# Substitutions in a minibinder against a Jeotgalicoccus helix-turn-helix protein

A helical proline, with a serine, a leucine and a glutamine close by, marks the binding site on this target, a helix-turn-helix domain protein from Jeotgalicoccus. All structures and binding effects here are a prediction model's presumably reasonable guesses, and none has been measured.

Target sequence: MEKLLIINELDQLKSISDPFRLQLVGMMADEPKTGQMLADELGLPRAKIHYHLNQLLSHNIITVSHTVEKSSIIQKFYRPAAEAIVPSINIFNFNNKNGAVPYAAYTISPDEHELEILNSRLTALENSKKDNENKKETATADEYAVYMLKTMREA

Starting binder, 91 residues: MIKILLRPPIFIFPNPGKGSLKVVFLAEVEAEAEGEELTEEEIEEAKREAVEKLERRYPRMKNVKAEVVSAPMDGKTLKRNLLLVGEYDAR

Here is the predicted structure of the unmutated complex.
């Protein structure tokens, strides 16, 4: 199972932003579930559940974990595709450049000292940009946005 | 007057064993009047309003906390960003 799913398309983001689909993904967090199991637990029509499952599948938010044959019927069990789902920062318009893509993405587990060093380095880069607005051809036109979030994995 | 725009989730973590997700949302906050800066009181009010807006749109969000994202522009920032962090109860 992937540790991280990066969402690069607006339609992917819309597919998981629906409150009901979030609920379905949460219900699958413990163990893989079938559409029928989800329908039974929610007291809803199976067709409604399968509509939403198909949306999540088509956008790679969930995947088929395994199948079971029962009375000549194949039942699919679904699970979340990754341990964390993160939209690309370019979707949120933090970078207004057309066609901007993530330069790099990392999952890190720094201790307190390592985090302080990282923050100090980023601060120095930010301050030197302020001093170096000489706008010579040696300066690139590219700007980078740094987006760092603490994951809640340990809770 | 404060204008709050609730954005889609920016982090979603399945939470095995709990039937839930840990979810982070972004909310954009700005004053409606042009040229007006947000005060600390307005920011605290915006946190409460953003949490209320989130809970109306997503009633299953629980234990939501709002934090201001720093990095304001000097004297020109009429917008602020909030992170809304909580658990999405799927049960």
């Amino acid at each position: 199972m992937e540790k991280l799913l990066i969402i690069n398309e607006l339609d992917q983001l819309k597919s998981i932003s629906d409150p009901f689909r979030l609920q379905l993904v949460g219900m699958m967090a413990d163990e893989p579930k079938t559409g029928q199991m989800l329908a039974d637990e929610l007291g809803l029509p199976r067709a409604k559940i399968h509509y939403h499952l198909n949306q999540l599948l088509s956008h790679n938010i969930i995947t088929v974990s395994h199948t079971v044959e029962k009375s000549s019927i194949i039942q699919k069990f679904y699970r979340p595709a990754a341990e964390a789902i993160v939209p690309s920062i370019n979707i949120f318009n933090f970078n207004n450049k057309n066609g901007a893509v993530p330069y790099a993405a990392y999952t890190i587990s720094p201790d307190e000292h390592e985090l302080e060093i990282l923050n100090s380095r980023l601060t120095a880069l930010e301050n030197s940009k302020k001093d170096n607005e000489n706008k010579k051809e040696t300066a690139t036109a590219d700007e980078y946005a740094v987006y760092m979030l603490k994951t809640m994995r340990e809770a | 007057m404060i204008k709050i725009l609730l954005r889609p989730p920016i982090f979603i973590f399945p939470n095995p064993g709990k039937g839930s997700l840990k979810v982070v949302f972004l909310a954009e906050v700005e004053a409606e009047a042009e040229g007006e800066e947000l005060t600390e009181e307005e920011i605290e009010e915006a946190k409460r309003e953003a949490v209320e807006k989130l809970e109306r749109r997503y009633p299953r969000m629980k234990n939501v906390k709002a934090e201001v994202v720093s990095a304001p522009m000097d004297g020109k920032t009429l917008k602020r960003n909030l992170l809304l962090v909580g658990e999405y109860d799927a049960r």

Each step makes one substitution in the binder and compares it with the baseline, the best design so far.

## Isoleucine 12 to leucine

Does isoleucine 12 to leucine damage the interface? No, predicted binding holds, and the baseline stays.

Either side chain rests against the target's Ile16 and Leu22, while the binder strand keeps its backbone hydrogen bond to target Ile85. Leucine adds side-chain contact with Ile85, and binder Pro8 and Pro9 touch more of the target, to no net benefit. Both aliphatic shapes seem to suit this hydrophobic patch.

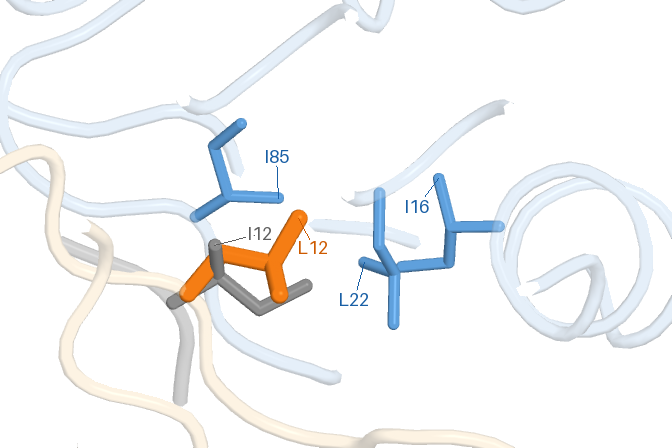
Isoleucine 12 to leucine, with the old side chain gray, the new one orange, and target Ile16, Leu22 and Ile85 blue. Here and below, any dashes link polar atoms that lie close in one sampled model; the description keeps to bonds found in a majority of the models.

## Leucine 26 to tryptophan

True or false: leucine 26 to tryptophan strengthens binding. False; predicted binding is essentially unchanged, so leucine stays.

From its strand, binder Leu26 leans on target Phe94, whereas tryptophan only grazes target Phe92. Neighbouring contacts are both gained and lost. The larger ring apparently finds no pocket to fill.

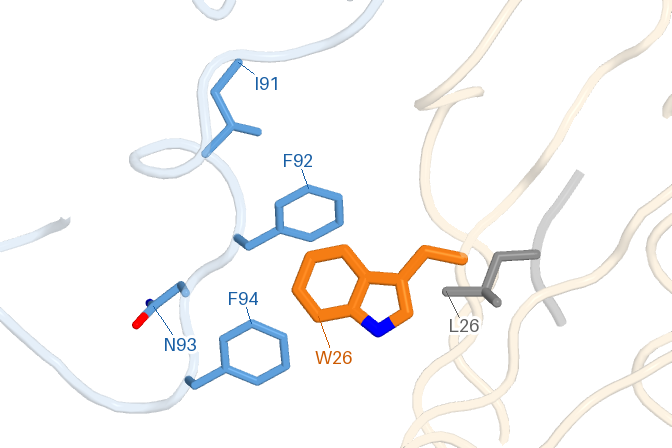
Leucine 26 to tryptophan, beside target Phe92 and Phe94.

## Tyrosine 58 to methionine

Does the tyrosine 58 to methionine variant bind less or more avidly than the baseline? Far less avidly, the model predicts, and it is dropped.

Binder Tyr58, in a loop, covers target Ser17, Pro19 and Leu22 and hydrogen-bonds to the Ser17 backbone. The variant cannot be placed reliably. Methionine is hydrophobic but has neither ring nor hydroxyl, and either loss could be responsible.

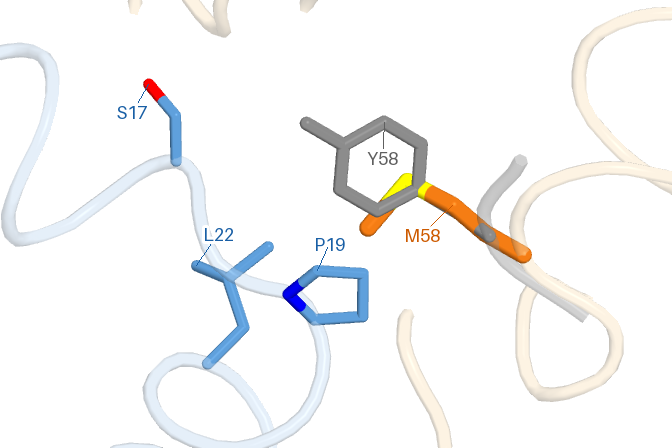
Tyrosine 58 to methionine, near target Ser17, Pro19 and Leu22.

## Tyrosine 88 to glutamate

Would you expect tyrosine 88 to glutamate to destabilise the complex? Yes, the predicted destabilisation is large, and tyrosine stays.

On a binder strand, Tyr88 lies against target Pro19, Leu22 and Gln23 and hydrogen-bonds to the Pro19 backbone. With glutamate, the model settles on no arrangement. A carboxylate cannot donate a hydrogen bond to a backbone carbonyl, and probably makes a poor cover for proline and leucine.

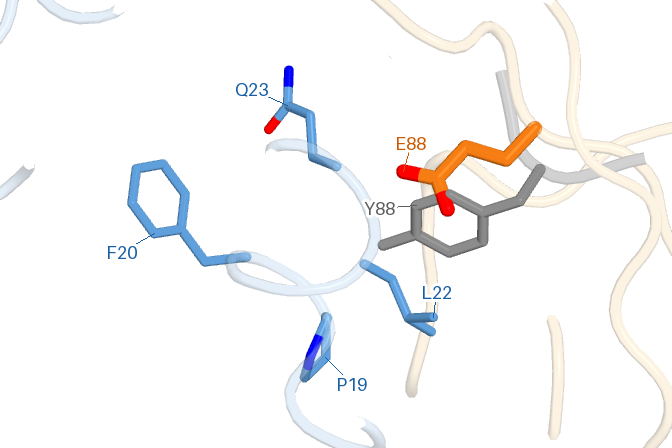
Tyrosine 88 to glutamate, laid onto the earlier pose near target Pro19, Leu22 and Gln23.

## Tyrosine 88 to glutamine

Does tyrosine 88 to glutamine harm the interface? Yes, predicted binding suffers severely, and the baseline is unchanged.

Glutamine is neutral and can donate hydrogen bonds, yet the docking is again uncertain. Charge alone therefore seems not to explain the glutamate result. Both side chains lack tyrosine's reach and its flat face against target Pro19 and Leu22.

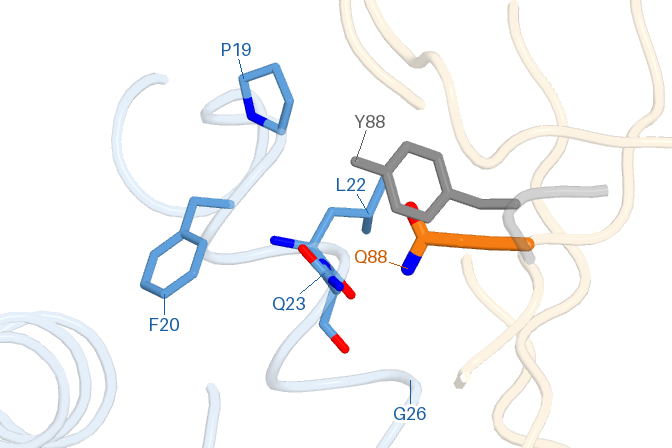
Tyrosine 88 to glutamine, with target Pro19, Leu22 and Gln23.

## Arginine 60 to glutamate

True or false: arginine 60 to glutamate tightens binding. False; predicted binding is much weaker, so arginine remains.

Binder Arg60 extends from a loop to lie against target Gln23, and the variant has no dependable bound position. Glutamate shortens the side chain and reverses its charge. Either could matter, though this modest contact hardly explains so large a loss.

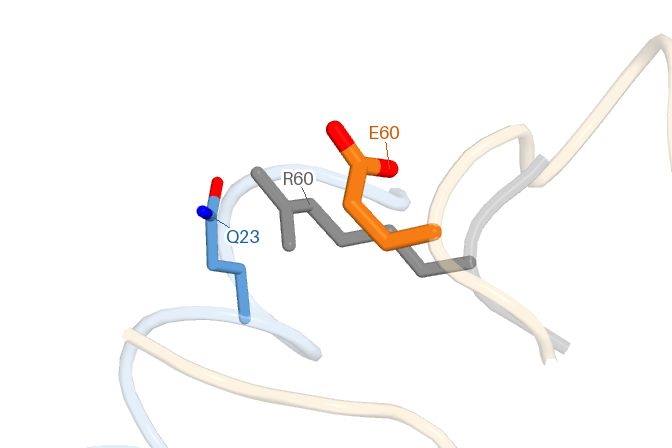
Arginine 60 to glutamate, beside target Gln23.

## Proline 14 to leucine

Is the proline 14 to leucine variant a less or more avid binder? More avid, by prediction, and it becomes the baseline.

Binder Pro14 shares a strand with Ile12 and touches target Ala29, Pro80 and Glu83. Leucine keeps these contacts, reaches target Met1 and forms a backbone hydrogen bond with Glu83, although binder Arg57 leaves target Pro19. Unlike proline, leucine has a backbone NH, so it plausibly extends the strand pairing while filling more hydrophobic space.

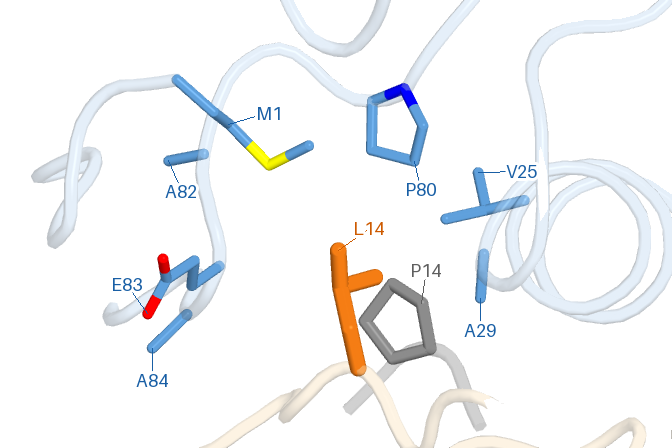
Proline 14 to leucine, among target Met1, Ala29, Pro80 and Glu83.

## Leucine 21 to aspartate

Should leucine 21 to aspartate destabilise the complex? Yes, the modelled complex is greatly destabilised, and leucine is retained.

Binder Leu21 projects from a strand onto Leu22, Val25 and Gly26 of a target helix. With aspartate, no trustworthy complex emerges. Burying a charge on this nonpolar surface would mean stripping away its water with no partner to compensate.

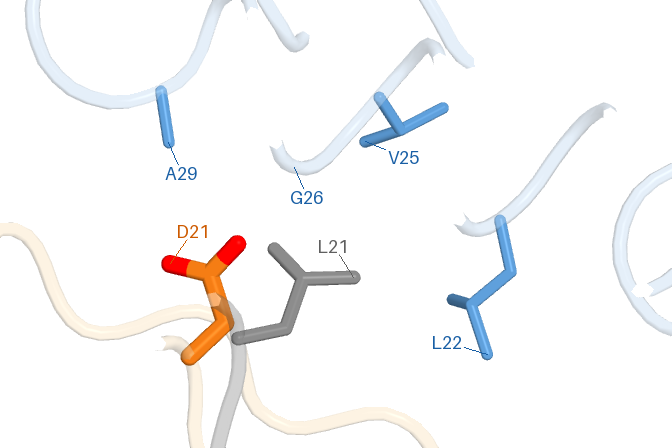
Leucine 21 to aspartate, facing target Leu22, Val25 and Gly26.

## Tyrosine 88 to tryptophan

Does tyrosine 88 to tryptophan damage the interface? Yes, predicted binding falls sharply, and the substitution is set aside.

Tryptophan is aromatic, but the model still cannot seat the binder with confidence. Taken with glutamate and glutamine, this suggests a need for tyrosine's particular geometry: a ring that fits among target Pro19, Leu22 and Gln23, and a hydroxyl positioned for the Pro19 backbone.

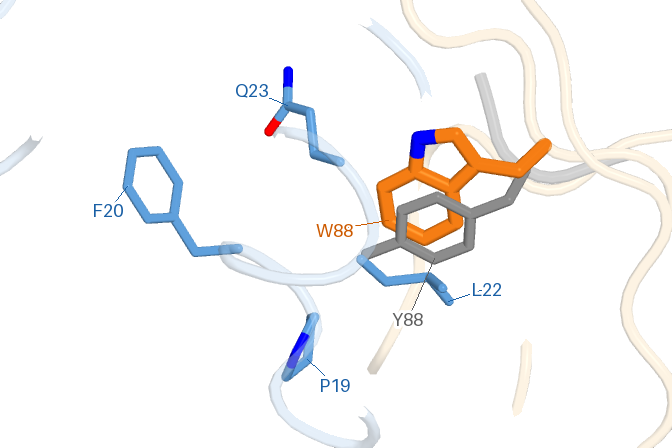
Tyrosine 88 to tryptophan, near target Pro19, Leu22 and Gln23.

## Proline 72 to glutamate

True or false: proline 72 to glutamate strengthens binding. True, predicted binding improves, and Glu72 joins Leu14 in the baseline.

Neither residue touches the target consistently, so contacts do not explain the gain. Position 72 lies in a binder strand, where removing proline may allow a more regular backbone.

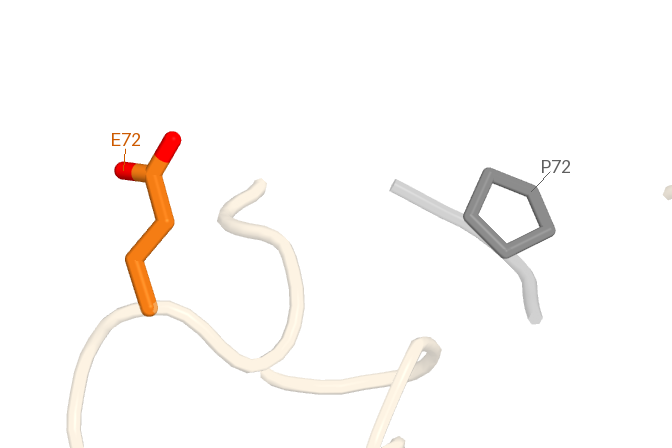
Proline 72 to glutamate, with the old binder laid onto the new pose and no target residue close enough to draw.

## Tyrosine 88 to glutamine, with Leu14 and Glu72 present

On this baseline, does the tyrosine 88 to glutamine variant bind less or more avidly? Far less avidly in the prediction, so tyrosine stays.

The binder's placement is once more unresolved. Gains elsewhere apparently cannot replace the ring and hydrogen bond at target Pro19.

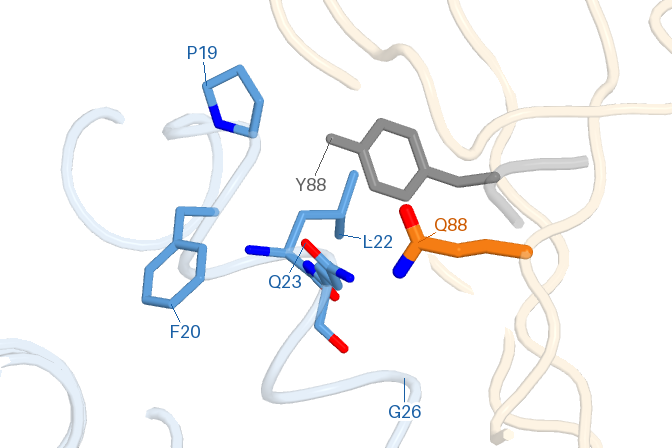
Tyrosine 88 to glutamine, beside target Pro19, Leu22 and Gln23.

## Phenylalanine 13 to lysine

Would you expect phenylalanine 13 to lysine to destabilise the complex? No, the modelled complex is stabilised, and Lys13 enters the baseline.

In the binder's pairing strand, Phe13 touches target Ala84 and Thr151. Lysine keeps only Ala84, and binder Phe11 loses target Leu149, so added contact cannot explain the gain. Lysine may suit a partly exposed spot near the target's acidic Glu83, though no salt bridge appears.

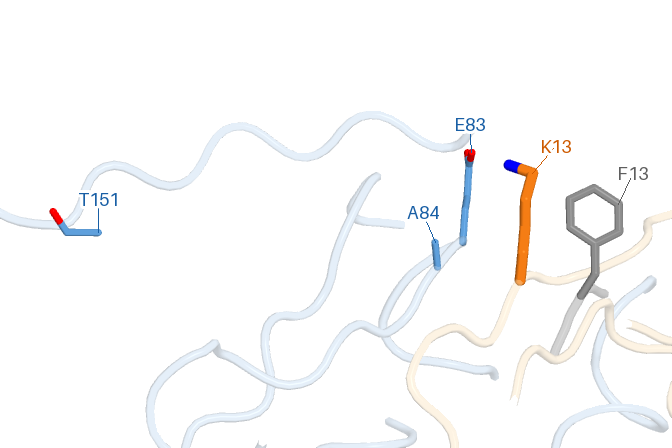
Phenylalanine 13 to lysine, with target Glu83, Ala84 and Thr151.

## Leucine 21 to lysine

Does leucine 21 to lysine hurt the interface? Yes, predicted binding suffers badly, and the baseline stands.

Leucine's fit against target Leu22, Val25 and Gly26 gives way to an uncertain docking. Since both lysine and aspartate do poorly, this patch probably needs a nonpolar partner and resists charge of either sign.

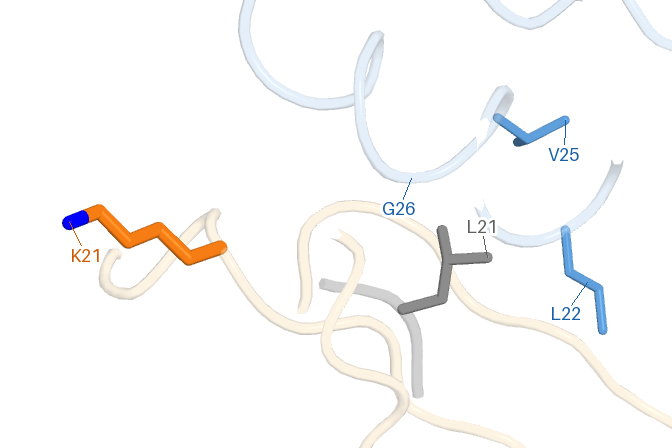
Leucine 21 to lysine, laid onto the earlier pose by target Leu22, Val25 and Gly26.

## Proline 16 to lysine

True or false: proline 16 to lysine improves binding. False; predicted binding stays about level, and proline is kept.

Binder Pro16, in a loop, only brushes target Asp30, while lysine forms a salt bridge with target Glu83. Exposed ion pairs compete with water and restrain flexible side chains, which may be why this one brings no net gain.

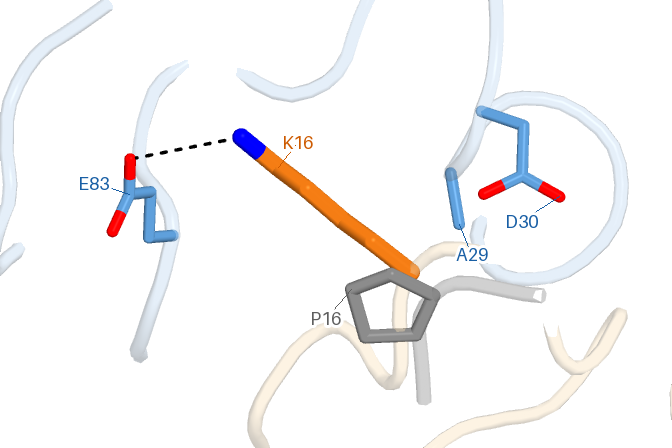
Proline 16 to lysine, near target Asp30 and Glu83.

## Glutamate 72 to glutamine

Does the glutamate 72 to glutamine variant bind less or more avidly? About equally, the model predicts, so Glu72 remains.

Neither residue has a lasting target contact, although the binder shifts and its Lys13 meets target Met152. The tie suggests that the earlier gain here owes more to removing proline than to adding negative charge.

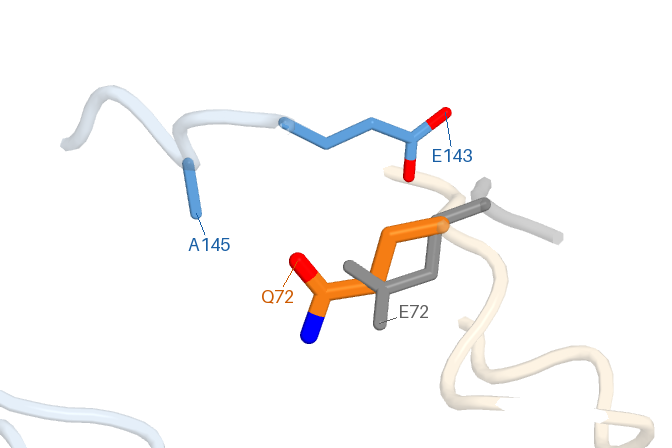
Glutamate 72 to glutamine, with the old binder laid onto the new pose and target Glu143 and Ala145 drawn.

## Arginine 60 to histidine

Is arginine 60 to histidine likely to destabilise the complex? Yes, predicted stability drops, and arginine is kept.

In this baseline, binder Arg60 both touches and hydrogen-bonds to target Gln23, and histidine does the same. Binder Gly19 gains a backbone hydrogen bond to target Asp30, but binder Tyr88 loses its packing against target Pro19. Arginine's length or charge may help support this region, which would also fit the larger loss with glutamate.

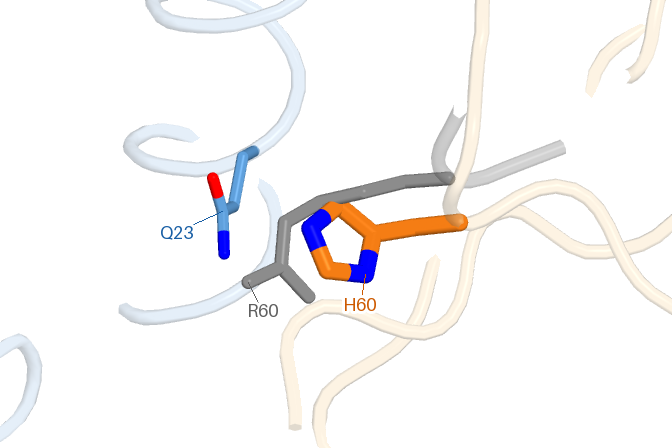
Arginine 60 to histidine, beside target Gln23.

## The resulting design

The best design combines proline 14 to leucine, proline 72 to glutamate and phenylalanine 13 to lysine. It is predicted to bind far better than the start, with a confidently modelled interface.

Final binder: MIKILLRPPIFIKLNPGKGSLKVVFLAEVEAEAEGEELTEEEIEEAKREAVEKLERRYPRMKNVKAEVVSAEMDGKTLKRNLLLVGEYDAR

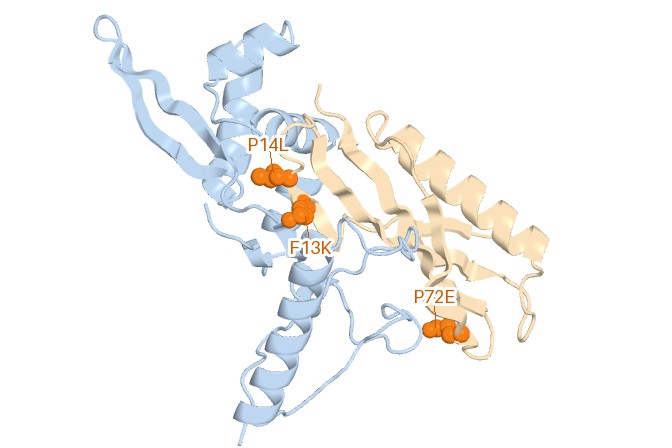
The final complex, with the target pale blue, the binder pale orange and the substituted side chains as orange spheres.

## What this target wants from a binder

On the target's helical face, the predictions favor tyrosines at binder positions 58 and 88, covering target Pro19 and Leu22 and hydrogen-bonding to the Ser17 and Pro19 backbones. They also favor arginine at binder position 60 against target Gln23, and nonpolar leucine at 21 against target Leu22, Val25 and Gly26.

Along the paired strand, they favor isoleucine or leucine at binder position 12 and leucine at 14, with backbone hydrogen bonds to target Ile85 and Glu83 respectively. Between them, lysine is preferred to phenylalanine at 13. Away from the contact surface, binder position 72 takes glutamate or glutamine equally well.

The predictions argue against replacing either tyrosine, placing a charge at binder position 21, shortening Arg60, or leaving proline at strand positions 14 and 72. Extra bulk at binder position 26 and a salt bridge from 16 bring no predicted advantage.